The target is the G domain of FeoB, an Fe(2+) transporter from Helicobacter pylori. Its binding site spans several helices and neighboring loops, mixing nonpolar patches with charged side chains.

Target sequence: EITIALVGQPNVGKSSLINALSNAHLKVGNFAGVTVDKMEVGLIHKEHQITIIDLPGTYALNDFTTEEKVTKDFLEKGQYDLILNVVDSTNLERNLALSAQLLDTNKKMLLALNMWDEAQKEGIKINTEKLSKELGVVCVPTSARSKEDRLNTELLLDEIVRLYSQ

The starting design is a 75-residue minibinder with three helices: LSEKAKKEFRKKFAGKEEVKKIEEKYRRKLDEKKRDGKYDEIPQVYEDYDRDLNALIDKTAKEIRKYLKDFINEN

Backbone model:
């Protein structure tokens, strides 16, 4: 029922976050004969069927590299309900450069402030409420290094459902 | 959460013209290498693209840090 485009810069922990989502069923999506194909993850959260399309990591919504083209084409032409932008909380400002471009798409969007536990250990302090107000999107701190160290994965899914519903 | 806030942030930091100029610059360089038959130099074109793009991203990050300084360090 809910289809999510999962977007982020390289190495922000998208795969770990996907693996940490409760009751997730990993489906290997279509392979079109190129190594840069989408992967689909299906799960059920509080009676909602959620499908997450894992897009290649990119630094900008450009069309120069193969990975960039795959992600840009999907965001422009693909079928999805909202964008989940995964950002690295230890390097937030750099990750927000892509976020600014994603906001320009005018699609429903929320941010996962991933690697939150590492950011705390580094003494990085992020006021999520003020950040959310400034960006105009919900920001959820997450950590998904392992199932033992998961943070806010259920809250993230709750916020996805809320955003989908209005 | 306000649509006006979304518009202001993306207006300041999406960097669409600067990002597009980098794409166009390297598209031309790629076309030149192909036209000149210099296919062994194409990997370097992609490396130079990545370097320039990341330098722009680093510049944008510094501007975002100044803009969000009170939001990140208020605690």
């Amino acid at each position: 029922e809910i289809t999510i485009a999962l977007v982020g810069q390289p190495n922000v922990g998208k795969s770990s976050l996907i693996n940490a989502l409760s009751n997730a069923h990993l489906k290997v999506g279509n392979f079109a004969g190129v190594t840069v194909d989408k992967m689909e993850v299906g799960l059920i959260h509080k009676e909602h069927q959620i499908t997450i399309i894992d897009l290649p990591g990119t630094y900008a919504l450009n069309d120069f590299t193969t990975e960039e083209k795959v992600t840009k084409d999907f965001l422009e032409k693909g079928q999805y309900d909202l964008i989940l932008n995964v950002v690295d909380s230890t390097n937030l400002e750099r990750n927000l450069a892509l976020s600014a471009q994603l906001l320009d798409t005018n699609k429903k969007m929320l941010l996962a402030l991933n690697m939150w536990d590492e950011a705390q250990k580094e003494g990085i302090k992020i006021n999520t409420e003020k950040l959310s107000k400034e960006l105009g999107v919900v920001c959820v701190p997450t950590s998904a290094r392992s199932k033992e160290d998961r943070l806010n994965t259920e809250l993230l899914l709750d916020e996805i459902v809320r955003l989908y519903s209005q | 959460l306000s649509e006006k806030a979304k518009k202001e942030f993306r207006k300041k930091f999406a960097g669409k013209e600067e990002v597009k100029k980098i794409e166009e610059k390297y598209r031309r360089k790629l076309d030149e290498k192909k036209r000149d038959g210099k296919y062994d130099e194409i990997p370097q074109v992609y490396e130079d693209y990545d370097r320039d793009l990341n330098a722009l991203i680093d510049k944008t990050a510094k501007e975002i840090r100044k803009y969000l300084k009170d939001f990140i360090n208020e605690n």

All structures and binding effects here are computed predictions, not experimental measurements. Each trial edits the current lead, meaning the best design so far, which at first is the starting design. Edits carry forward only when they produce a new lead.

Binder Y26 rests against target F64, and binder L53 against target A60. What does Y26G/L53R do in trial 1?

Predicted binding stays about the same. G26 hardly reaches target F64, while R53 lies against target Y59 and A60 and forms a salt bridge with E68. Elsewhere, binder R10 loses its salt bridge to target D104. The gains and losses may cancel.

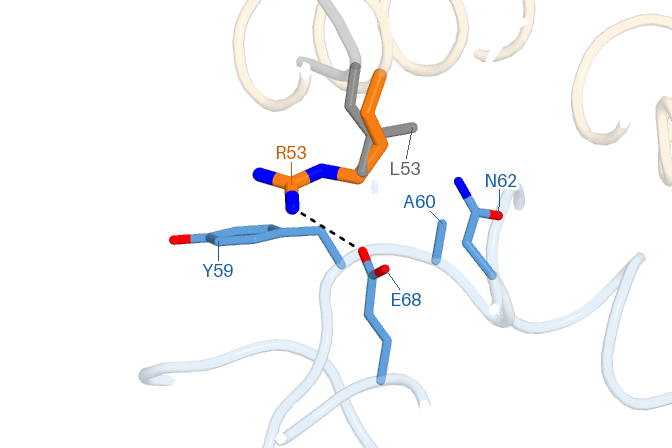
L53R beside target Y59, A60, N62 and E68, with the old side chain gray, the new one orange and target residues blue. Here and below, any dashes link polar atoms that lie close in one sampled model; only those that persist from model to model count as bonds in the text.

Binder A14 contacts target A100 and Q101, hydrogen bonding to the latter through its backbone, and binder K16 forms a salt bridge with target D104. How does A14H/K16H fare in trial 2?

The pair is predicted to weaken binding. H14 has no stable target contact, and H16 only grazes target Q101. Histidine may be too bulky to replace alanine and, being mostly neutral, a poor substitute for lysine beside an acid, though the two effects cannot be separated.

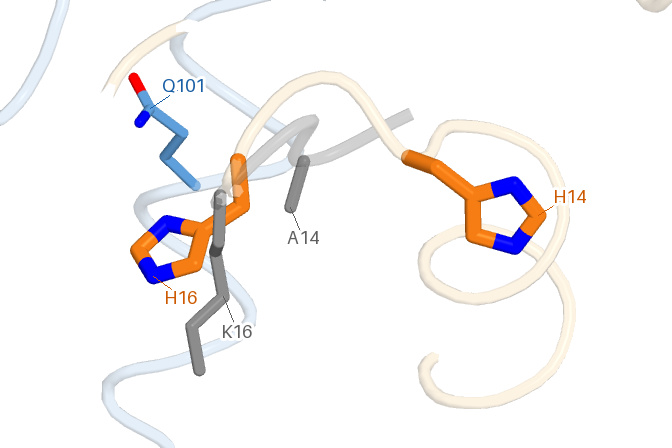
A14H/K16H near target Q101, with the old binder laid onto the new pose.

Trial 3 tests N54Y/I72D. Binder N54 hydrogen bonds to target R94, and binder I72 sits against target L92 and E93. What follows?

These edits are predicted to weaken binding. Y54 still contacts target R94, with a backbone hydrogen bond, but D72 leaves the isoleucine's partners and merely brushes target K125. Binder Y67 also loses target E134. A carboxylate probably suits a leucine and a glutamate poorly as a neighbor, although N54Y may share the cost.

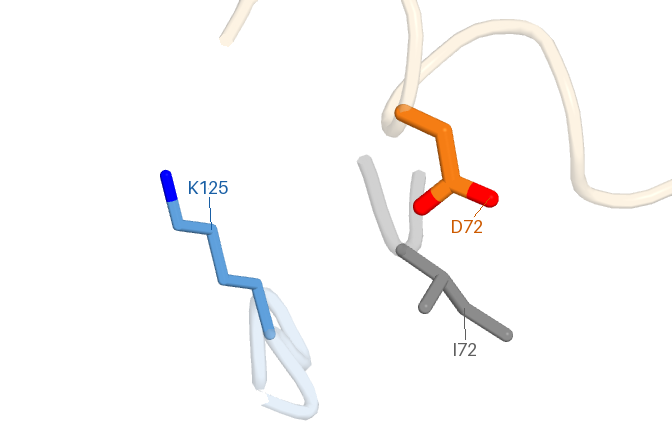
I72D near target K125, with the old binder laid onto the new pose.

Binder E23 touches target N62 and hydrogen bonds to the backbone of D63, close to that residue's negative charge. Binder I57 contacts target R94 and A97. What comes of E23V/I57V in trial 4?

There is little change in predicted binding. V23 meets target N62 and F64, and V57 keeps only target R94. Relief from charge repulsion may offset the lost hydrogen bond and the shorter reach at binder position 57.

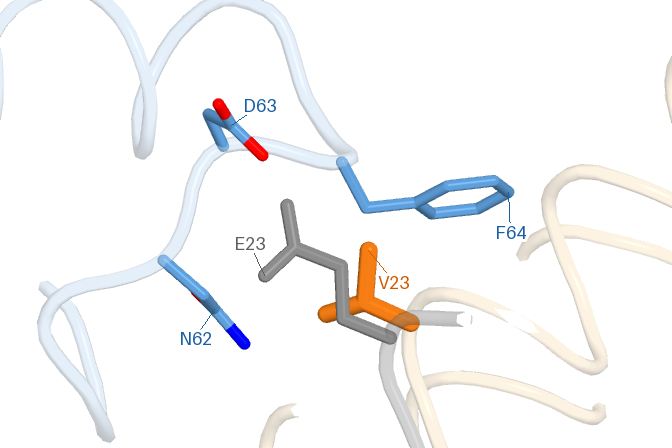
E23V with target N62, D63 and F64.

Binder F13 skims target A97 and A100, while binder F71 lies on target K130 and E134 and shares a backbone hydrogen bond with N127. How does F13H/F71I compare in trial 5?

It is predicted to bind about as well as the current lead. H13 remains at the margin of the interface. I71 preserves the backbone bond and contacts target N127, K130, L131 and E134, suggesting that a nonpolar side chain can serve here without a ring.

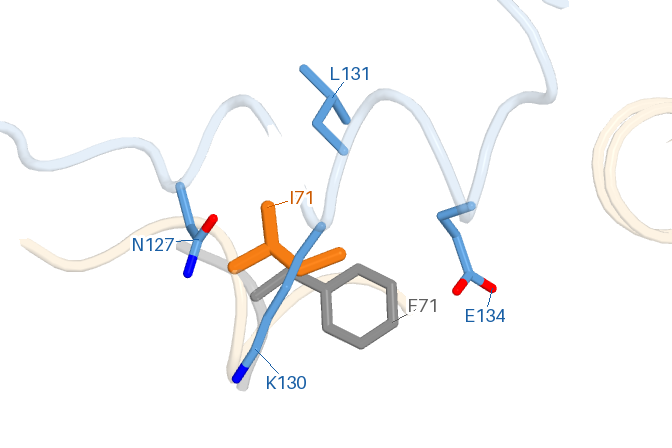
F71I among target N127, K130, L131 and E134.

Binder R10 forms a salt bridge with target D104 and hydrogen bonds to target N106 and the L103 backbone. Binder N73 only grazes target K125. What is the effect of R10E/N73E in trial 6?

The pair is predicted to strengthen binding slightly, and both edits enter the current lead. E10 touches target L103 and D104 but gives up the arginine's polar bonds and brings like charges together. Binder E73 and N75 gain backbone hydrogen bonds with target K125 and G123, respectively. A better anchored tail may outweigh a cost at position 10, but neither edit is tested alone.

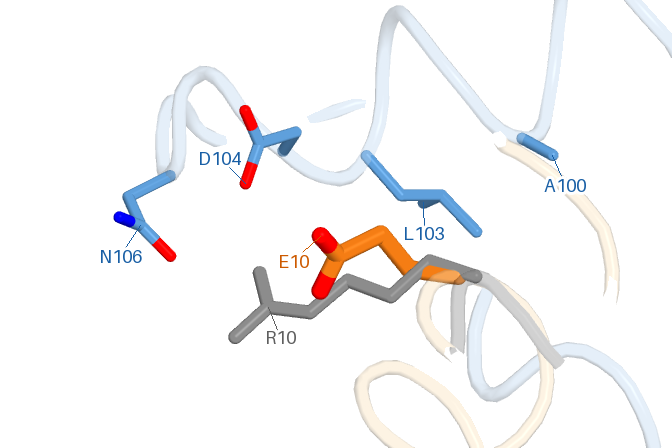
R10E beside target A100, L103, D104 and N106.

Binder E10 now lies against target L103 and the similarly charged D104. What does E10I do in trial 7?

This edit is predicted to strengthen binding slightly, so the current lead now carries I10 and E73. I10 touches the same target residues, and binder K6 gains a backbone hydrogen bond with target E134. Isoleucine probably helps by removing the repulsion and offering target L103 a nonpolar partner.

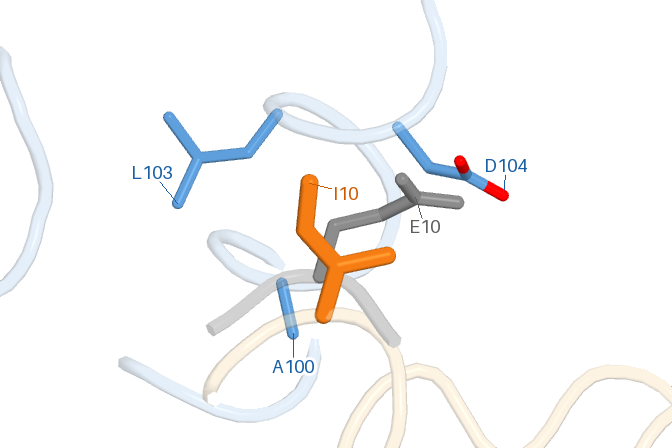
E10I beside target A100, L103 and D104.

In trial 8 the edits are A5G/L53R. Given that binder A5 touches target E134 and binder L53 touches target A60, what happens?

Predicted binding is essentially unchanged. R53 again contacts target Y59 and A60 and pairs with E68, while G5 scarcely reaches target E134. Glycine tends to loosen helices, which could mask a gain, or the salt bridge may simply be worth little.

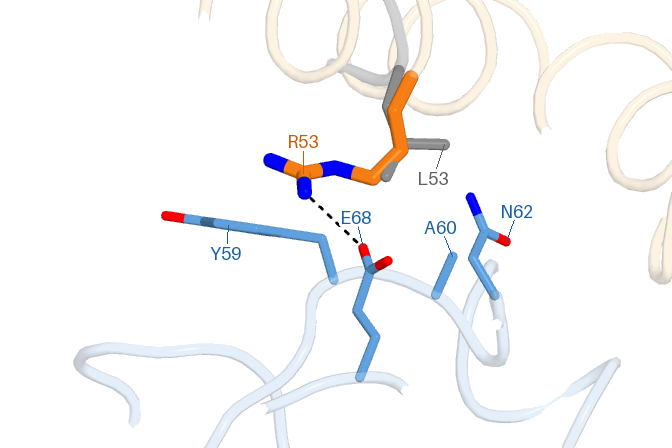
L53R with target Y59, A60, N62 and E68.

Binder F13 has only glancing contact with target A97 and A100. Binder F71 covers target K130, L131 and E134 and bonds to the N127 backbone. Where does F13V/F71N leave the design in trial 9?

The combination is predicted to weaken binding. V13 just brushes target A100, and N71 loses the backbone bond, retaining only a faint contact with target E134. Since trial 5 tolerates isoleucine at binder position 71, lost nonpolar bulk there is a plausible cause, though F13V may contribute.

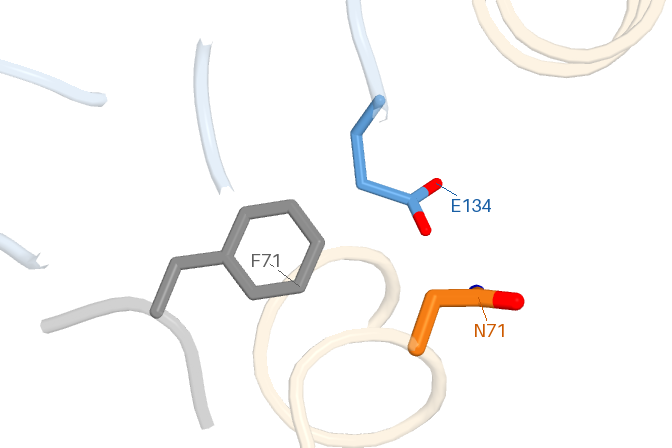
F71N near target E134, with the old binder laid onto the new pose.

In the current lead, binder E23 rests on target N62, near the negative charge of D63. What does E23V do alone in trial 10?

It leaves predicted binding about where it was. V23 keeps the contact with target N62 and removes the like-charge pairing. That repulsion appears to cost little, perhaps because water screens it.

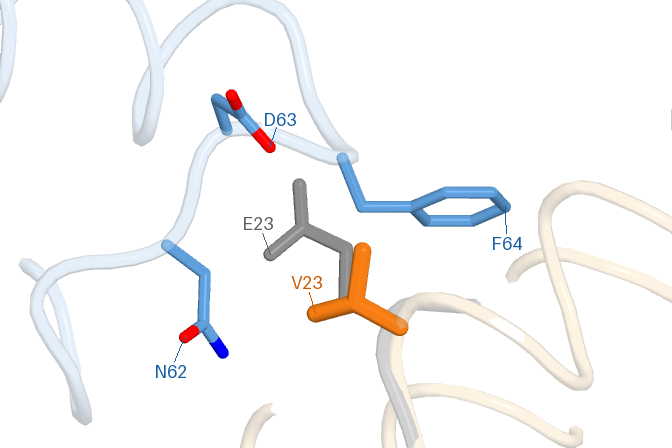
E23V beside target N62, D63 and F64.

Binder A61, on the third helix, sits against target E93 and R94. How does A61W fare in trial 11?

This edit is predicted to weaken binding greatly. W61 touches the same two residues, but binder T60 loses target A97 and binder R27 loses target F64. The likely explanation is steric: alanine fits where the two proteins approach closely, and tryptophan forces the binder to shift.

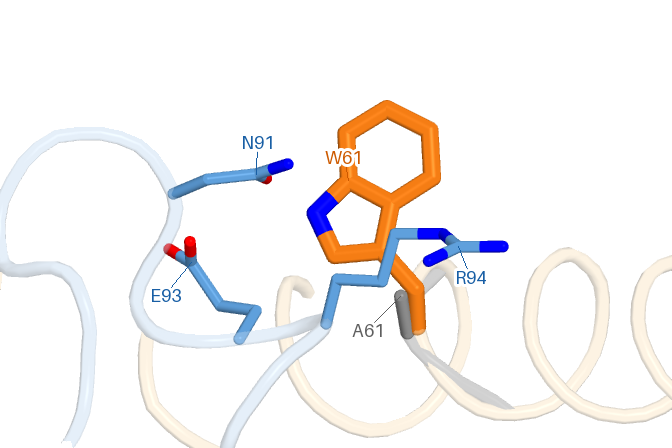
A61W with target N91, E93 and R94.

Binder Y49 hydrogen bonds to target N62 and E68 and lies against target F64, T65 and E68. What follows from Y49N in trial 12?

Binding is predicted to hold roughly steady. N49 keeps only the contact with target F64, and both hydrogen bonds disappear. The contacts do not explain why this costs so little.

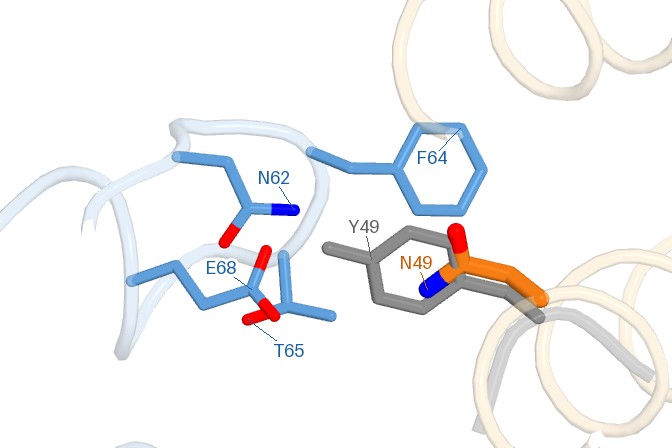
Y49N with target N62, F64, T65 and E68.

Trial 13 introduces I10H/I57M. Binder I10 contacts target L103 and D104, and binder I57 contacts target R94 and A97. What is the result?

Together the edits are predicted to weaken binding. H10 adds target A100 and a hydrogen bond to D104, while M57 trades target A97 for Y59. Binder A5 and K6 lose their interactions with target E134. A shifted first helix or the longer, more flexible methionine could be responsible.

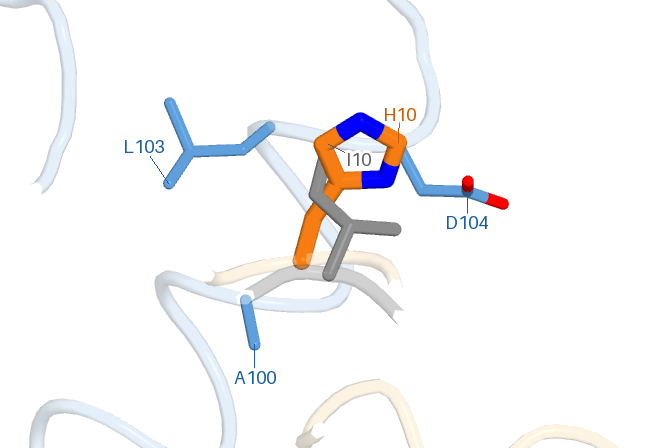
I10H beside target A100, L103 and D104.

Binder I57 lies on target R94 and A97, and binder F71 on target K130, L131 and E134, with its backbone bonded to N127. What does I57Y/F71L do in trial 14?

It is predicted to weaken binding. Y57 adds target Y59 and A60 and a hydrogen bond to Q101, whereas L71 keeps the backbone bond but loses target E134. Binder R27 also parts from target F64. As in trial 13, a longer residue at position 57 may disturb the fit, though a second edit clouds both comparisons.

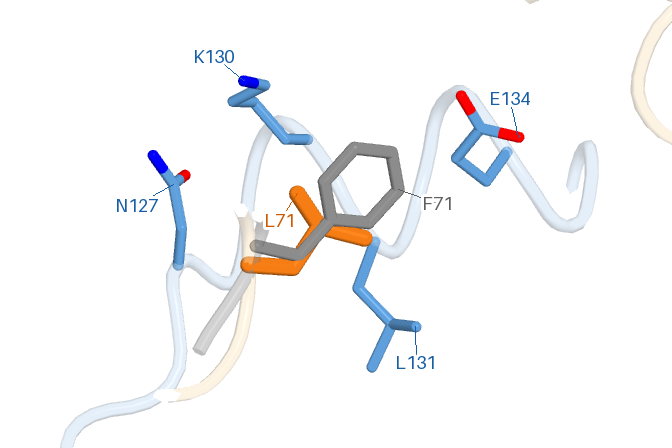
F71L among target N127, K130, L131 and E134.

Binder R27 forms a salt bridge with target D63 and touches F64, while binder Y49 engages target N62, F64, T65 and E68. How does R27N/Y49N compare in trial 15?

No appreciable change in binding is predicted. N27 hydrogen bonds to the backbone of target D63, and both asparagines touch target F64. Along with trial 12, this suggests that this target loop accepts varied partners.

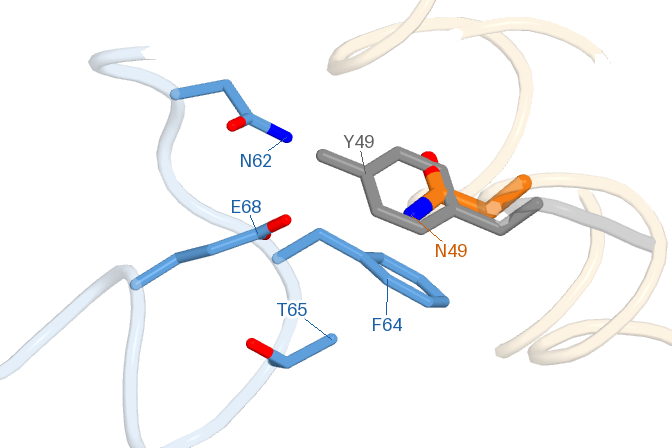
Y49N beside target N62, F64, T65 and E68.

With binder I10 resting on target L103 and D104, what comes of I10Y in trial 16?

Predicted binding is on a par with the current lead. Y10 keeps both contacts and adds target A100, while binder K6 loses its backbone bond to target E134. The position seems to have room for a ring without benefiting from it, so size alone is unlikely to count against histidine in trial 13.

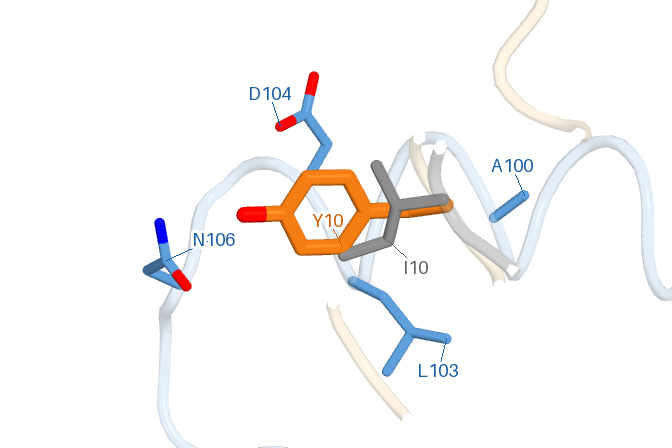
I10Y with target A100, L103, D104 and N106.

Binder I57 contacts target R94 and A97, and binder E74, in the tail, has no stable partner on the target. What does I57V/E74H do in trial 17?

The pair is predicted to strengthen binding, and both edits join the current lead. V57 keeps target R94, H74 hydrogen bonds to target E93, and binder N75 settles against target G123. Histidine plausibly suits that acidic neighbor better than glutamate does. The even result with I57V in trial 4 also hints at the tail, but neither edit is isolated.

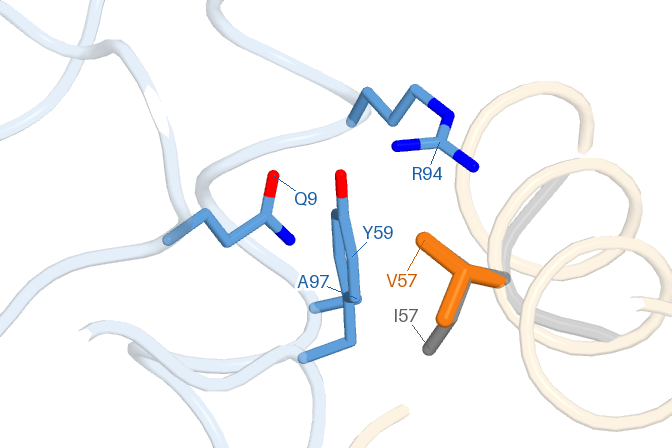
I57V with target Q9, Y59, R94 and A97.

The best design overall is the one from trial 17. Relative to the start it carries R10I/I57V/N73E/E74H, which together are predicted to strengthen binding greatly.

Its sequence is: LSEKAKKEFIKKFAGKEEVKKIEEKYRRKLDEKKRDGKYDEIPQVYEDYDRDLNALVDKTAKEIRKYLKDFIEHN

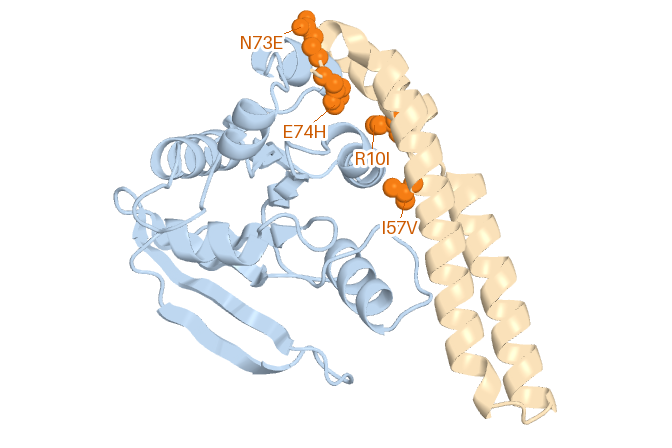
The whole final complex, with the target pale blue, the binder pale orange and the side chains of R10I/I57V/N73E/E74H as orange spheres.

For this target, the predictions favor a binder whose third helix lies close against target E93, R94 and A97. That means a small residue such as alanine at binder position 61 and a compact, branched one such as valine or isoleucine at 57, with binder N54 and D58 supplying polar partners for target R94. Near target A100, L103 and D104, the preferred design has F9 and an uncharged, largely nonpolar residue at position 10, and it retains A14 and the salt-bridging K16.

Toward the binder's C terminus, the predictions favor nonpolar side chains at 71 and 72, backbone hydrogen bonds to target K125 and N127, and a hydrogen bonding partner for target E93 at binder position 74, although this evidence comes from paired edits. Binder positions 23, 26, 27, 49 and 53, which face the target loop around F64, appear more forgiving.

The clearest thing to avoid is bulk at binder position 61. With less certainty, the predictions also disfavor longer side chains at 57, small polar or acidic ones at 71 and 72, and histidines together at 14 and 16. A negative charge at position 10, next to target D104, carries a slight predicted cost.